# Fitting a minibinder to a Sphingomonas peptidase domain

An exposed strand edge offers backbone hydrogen bonds, while the greasy side chains beside it need a closely fitting nonpolar cover. A binder had to address both at this site on a peptidase S24/S26A/S26B/S26C domain-containing protein from an unclassified Sphingomonas.

Target sequence: MVEIQQIDLAYGMGGMFTDVPIDIDVLKFPKMWVQSITYSPPALLTWARGRGDSMVPTIHDGDVILLDRSQTRVTEQDAIWAFTVGDLGSIKRLRVKGDRYVILSDNPAVPDDEEHQDFVRIVGRVIFVGAKK

Starting 76-residue minibinder: RIKIFEMKNPNFFEIMSKYPDELDEFFEEFLEEGGNDDDEEIVEEFVEEFMERMGIDEDEAREFFDFLVIYAKNRR

Predicted starting complex, target first:
């Protein structure tokens, strides 16, 4: 088995970059299951829950997601990232456009956004979604 | 690419974290048996072991077996 942290992204992601306390649980998981998803070190993995509808149909509210914090540079366009703008955490696709990120939601009712790269702190890449049936 | 697993049982994750060592043992045994779902006798044997050792029902056990198959494919 391996130990992996779990956090509440809505309230915890900003605190990962500040001294604000956040709730962190450490849960045990089958090593071989985690390795079916990634070989990244378990200490650099974080479980969280999707919130809201901005990433439907890819991520629904309450879906379990796995963040890989060993990946903090956008090297693949349109991958899904956990990041902050100021203190506000978000899970969206990022596309590099010069010195800016285009912030893309999979829900077509949510308009695209943009932000200068200097204002975005990347927490990690979303590599797994446990989708409710 | 992002990996997506459709969970039929809403408690799938909770069960995972409750029996991490048992599931690691089952994964090892499955790989030793060839890591595929072509032998119905082997499939039913694992399903029965999941039910007995983890105290879960047949639908839950089959979901965990489907996961073993996915894991075996990803180990290649």
């Amino acid at each position: 088995m391996v130990e992996i942290q779990q956090i509440d992204l809505a309230y915890g992601m900003g605190g990962m970059f500040t001294d604000v306390p956040i709730d962190i649980d450490v849960l045990k998981f089958p090593k071989m299951w985690v390795q079916s998803i990634t070989y990244s070190p378990p200490a650099l993995l974080t479980w969280a829950r999707g919130r809201g509808d901005s990433m439907v149909p890819t991520i629904h509210d309450g879906d379990v997601i796995l963040l890989d914090r060993s990946q903090t540079r956008v090297t693949e366009q349109d991958a899904i990232w956990a990041f902050t703008v100021g203190d506000l955490g978000s899970i969206k696709r990022l596309r590099v456009k010069g010195d800016r990120y285009v912030i893309l939601s999979d829900n077509p009712a949510v308009p695209d956004d943009e932000e200068h790269q200097d204002f975005v702190r990347i927490v990690g890449r979303v590599i797994f979604v446990g989708a409710k049936k | 690419r992002i990996k997506i697993f459709e969970m039929k049982n809403p408690n799938f994750f909770e069960i995972m974290s409750k029996y991490p060592d048992e599931l690691d043992e089952f994964f090892e045994e499955f790989l030793e048996e060839g890591g595929n779902d072509d032998d119905e006798e082997i499939v039913e044997e694992f399903v029965e072991e999941f039910m007995e050792r983890m105290g879960i029902d047949e639908d839950e056990a089959r979901e965990f077996f489907d996961f073993l198959v996915i894991y075996a494919k990803n180990r290649r």

The binder's first strand paired with target residues I127 to K133, and its helices lay over the target's F29, P30, M32 and W33. All structures and binding effects here, however plausible, were computed rather than measured. Each variant was built from and compared with the reference, the best design so far.

## 1. I4Q and D21F

Binder I4, on the strand, grazed target V129 and A131, while D21 in helix 2 rested on target M1. The pair was predicted to be tolerated, leaving the reference unchanged. Q4 remained peripheral and F21 still met M1, suggesting that neither position was demanding.

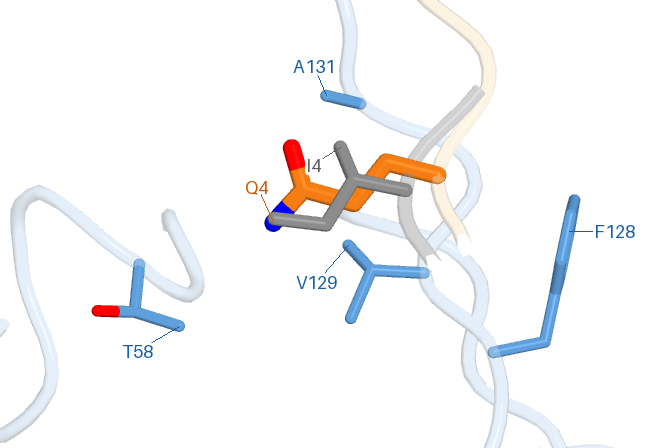
I4Q near target T58, F128, V129 and A131, with the old side chain gray, the new one orange and the target's residues blue. Only one of the repeated predictions is pictured each time, with dashes for its possible hydrogen bonds; the discussion ignores those that don't recur across predictions.

## 2. P20V and D24Q

In helix 2, P20 nestled against target M1 and K28 to P30, while D24 hydrogen-bonded to the backbone of target M1, K31 and M32. The predicted effect was negative. No reliable pose emerged. Proline's shape or aspartate's fit to the backbone may have mattered, but they were not tested separately.

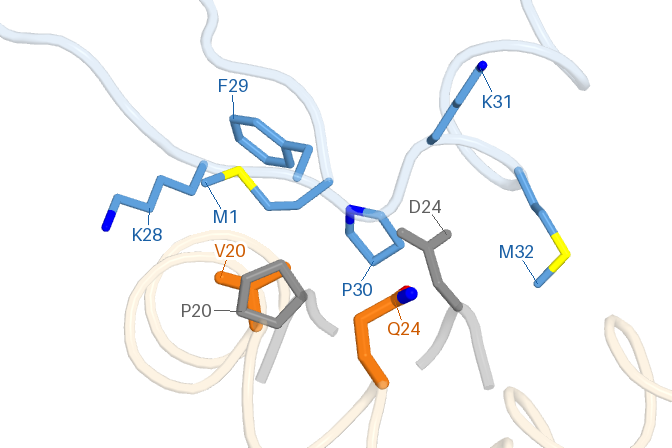
P20V and D24Q beside target M1 and K28 to M32.

## 3. R75L

R75, in the binder's tail, only brushed target Q35 and Y39. With leucine, the design was predicted to bind far more tightly and became the reference. L75 settled against target M32, Q35 and S36, and the pose shifted. A compact nonpolar side chain probably covered this helix surface better than a long charged one.

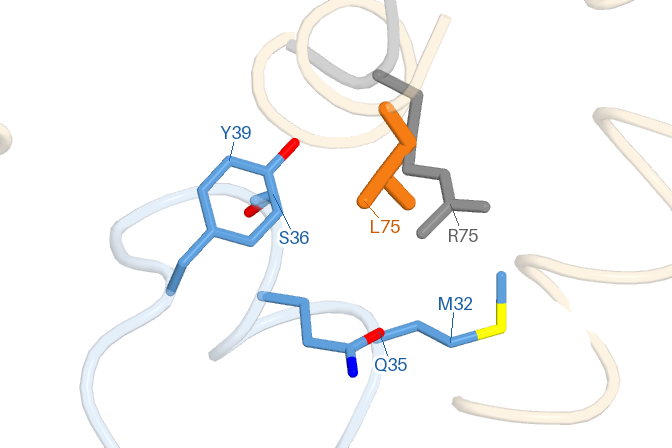
R75L with target M32, Q35, S36 and Y39.

## 4. Y71F

Y71 in helix 4 now lay against target W33, S36 and I37. Removing its hydroxyl left the modelled interaction about the same, so tyrosine stayed. F71 kept those partners and added target F128, suggesting that the ring did the work.

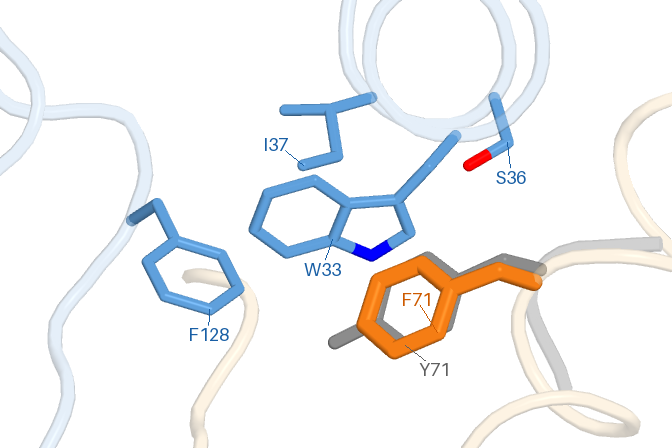
Y71F among target W33, S36, I37 and F128.

## 5. M7Y

Strand residue M7 touched target F128 and G130, with backbone hydrogen bonds to V129 and A131. Tyrosine was inferior by the score. In a shifted pose, Y7 lay along target G130 to K132 and bonded to A131 and K133, while binder F5 lost target I37. Accommodating the ring may have cost more than it returned.

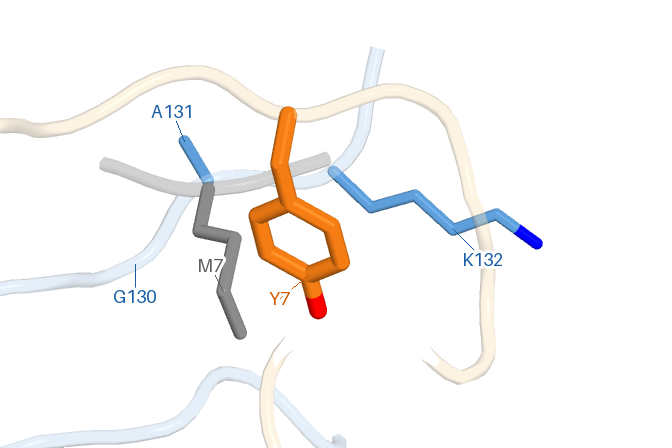
M7Y by target G130, A131 and K132, with the old binder laid onto the new pose.

## 6. E6R

E6, also on the strand, skimmed target F128 and V129. Reversing its charge was predicted to be neutral and was not retained. R6 gained hydrogen bonds to target H60 and the T58 backbone, plus a salt bridge to D63. Such polar contacts may only repay the cost of displacing water.

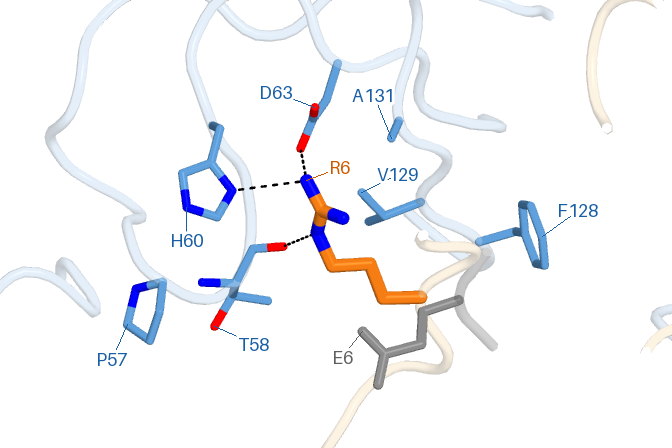
E6R near target T58, H60, D63 and V129.

## 7. S17D

S17 in helix 1 sat against target F29. Aspartate was predicted to be severely damaging. The binder could no longer be placed with confidence, perhaps because a carboxylate is costly to bury against an aromatic ring.

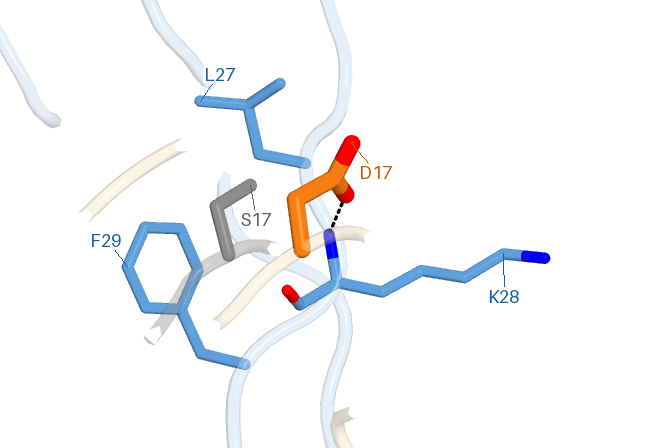
S17D beside target L27, K28 and F29.

## 8. K3Y and S17D

Strand residue K3 had no stable partner in the reference, whereas S17 touched target F29. Together the substitutions were predicted to make binding much weaker. Again no dependable pose formed. S17D had done similar harm alone, so little could be learned about K3Y.

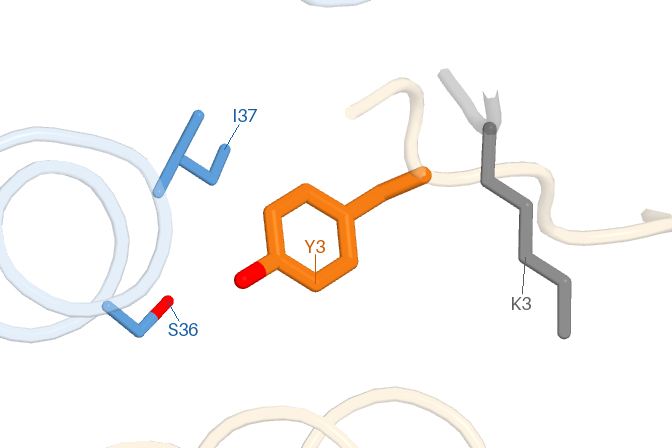
K3Y near target S36 and I37, with the variant laid onto the earlier design's pose.

## 9. F27Y

F27 in helix 2 leaned on target M32 and W33. Adding a hydroxyl made the modelled interaction much weaker. Y27 kept M32 but lost W33 as the pose moved, suggesting that this nonpolar spot had no place for a polar tip.

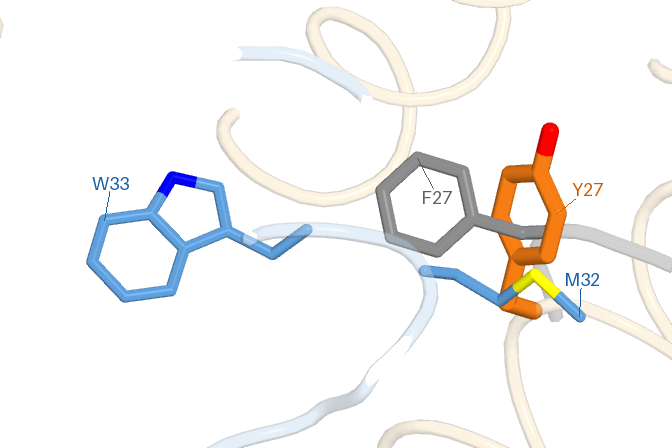
F27Y with target M32 and W33.

## 10. F13I and M16E

In helix 1, F13 reached target L27, F29, W47, V64 and K132, while M16 covered target F29, P30 and W33. The predicted effect was strongly negative. The pose was unresolved; losing the ring, putting charge on a greasy patch, or both could have been responsible.

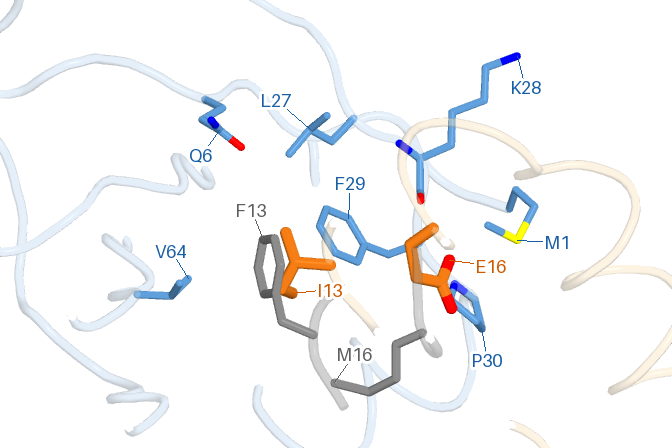
F13I and M16E near target L27, F29, P30 and V64.

## 11. M7F

Binder M7, against target F128 and G130, was exchanged for phenylalanine. This variant was predicted to bind more weakly. F7 kept both neighbours but lost the backbone hydrogen bond to target V129, so the rigid ring may have disturbed strand pairing.

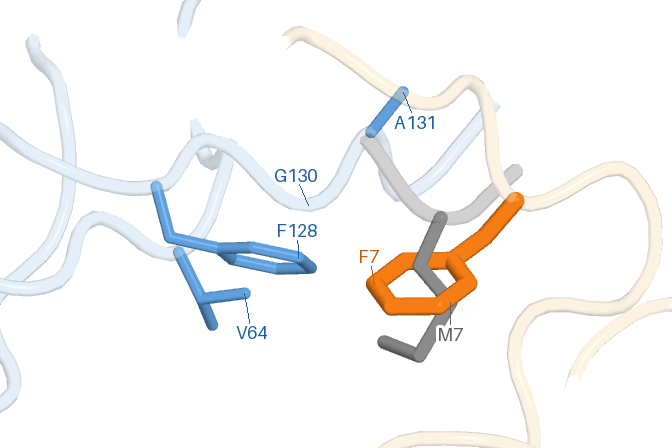
M7F by target V64, F128, G130 and A131, with the old binder laid onto the new pose.

## 12. K3Y and M7Y

Tyrosines replaced both K3, which lacked a lasting contact, and M7, which touched target F128 and G130. The combination was predicted to be advantageous and joined L75 in the reference.

In a shifted pose, Y3 met target I37 and formed backbone hydrogen bonds with I127 and V129, while Y7 paired with target A131 and K133. Since M7Y alone had been unfavorable, K3Y made the difference in this background, perhaps by anchoring the strand's other end. Whether K3Y would help alone was not tested.

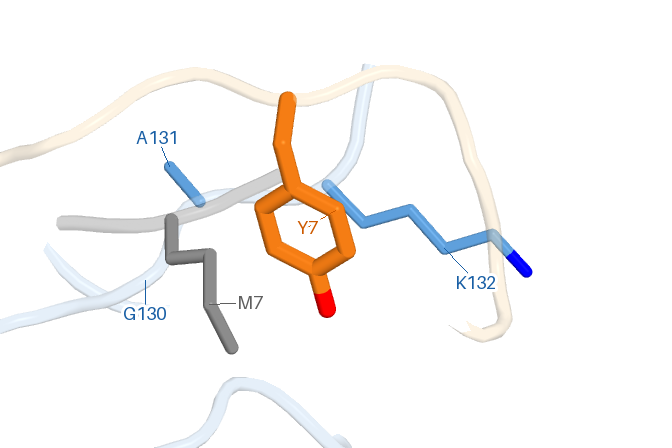
M7Y along target G130, A131 and K132, with the old binder laid onto the new pose.

## 13. Y3L and F27M

Binder Y3 rested on target I37, and F27 on target M32 and W33. Replacing both rings gave a design far inferior by the score. L3 and M27 kept the same partners, so the contacts did not explain the drop, and neither substitution could be singled out.

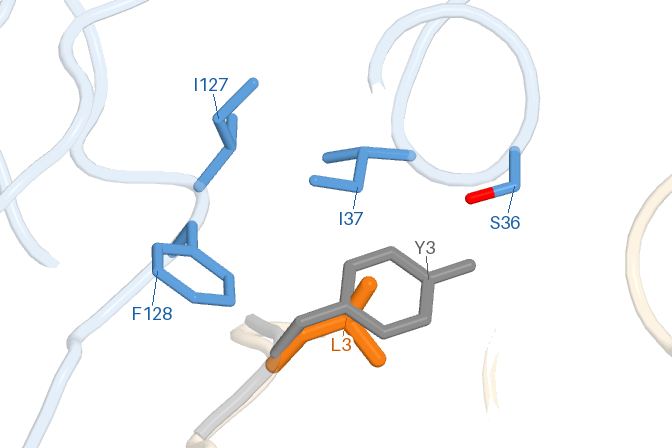
Y3L near target S36, I37, I127 and F128.

## 14. R76L

The binder's terminal residue, R76, had no persistent contact with the target. Leucine was predicted to be damaging. L76 found no partner either. Binder F13 traded target F128 and G130 for L27 and F29, but the link to the substitution was unclear.

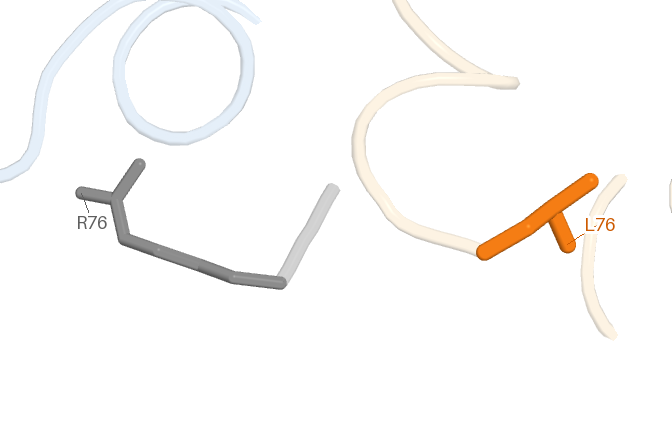
R76L, with the old binder laid onto the new pose and no target residue close enough to draw.

## 15. I4V and F27Y

Binder I4 lightly touched target T58, V129 and A131, while F27 contacted target M32 and W33. The modelled interaction became much weaker. V4 stayed marginal, Y27 again lost W33, and binder E28 left M32. Given variant 9, F27Y was the likelier cause.

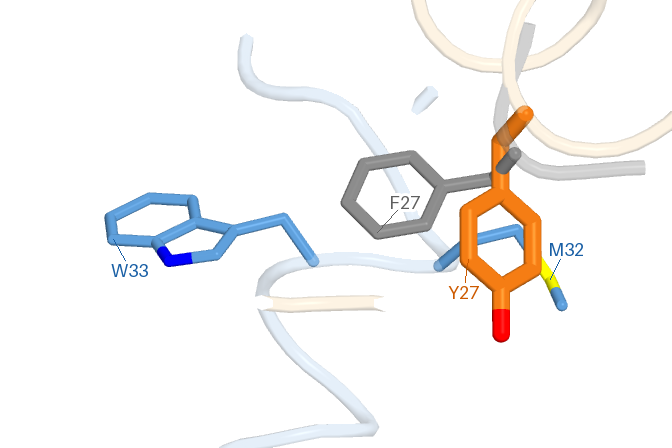
F27Y beside target M32 and W33.

## 16. K8E

K8, in the loop after the binder's strand, just reached target K133. With glutamate, binding was predicted to be far weaker. E8 only grazed target K132 and K133 and formed no salt bridge. Helix 1 contacts rearranged, but nothing clearly explained so large a loss.

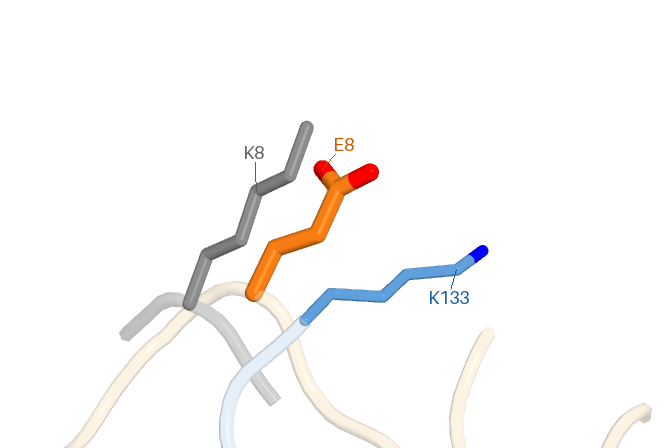
K8E near target K133.

## What the predictions favor

The best design was variant 12, carrying K3Y, M7Y and R75L. It had a confidently modelled interface and was predicted to bind far more tightly than the start.

Final sequence: RIYIFEYKNPNFFEIMSKYPDELDEFFEEFLEEGGNDDDEEIVEEFVEEFMERMGIDEDEAREFFDFLVIYAKNLR

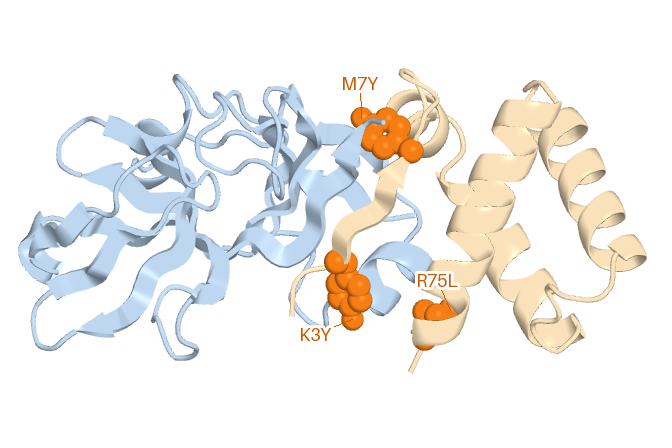
The final complex, with the target pale blue, the binder pale orange and the side chains changed by K3Y, M7Y and R75L as orange spheres.

The predictions favor a binder strand that pairs with target I127 to K133 through positions 3, 5 and 7, with tyrosine at 3 and 7 together. Beside it, they favor nonpolar cover for the target's F29 to I37 stretch and nearby W47: binder F13, M16 and F27, either tested ring at 71, and leucine at 75, the clearest single gain. Binder P20 and D24 appear worth keeping, although they, like F13 and M16, were changed only as a pair.

In the binder, the predictions argue against aspartate at 17, tyrosine at 27, glutamate at 8, leucine at 76, and a ring at 7 without Y3. Added hydrophobicity is best placed where the side chain can reach the target, and an added salt bridge need not improve predicted binding.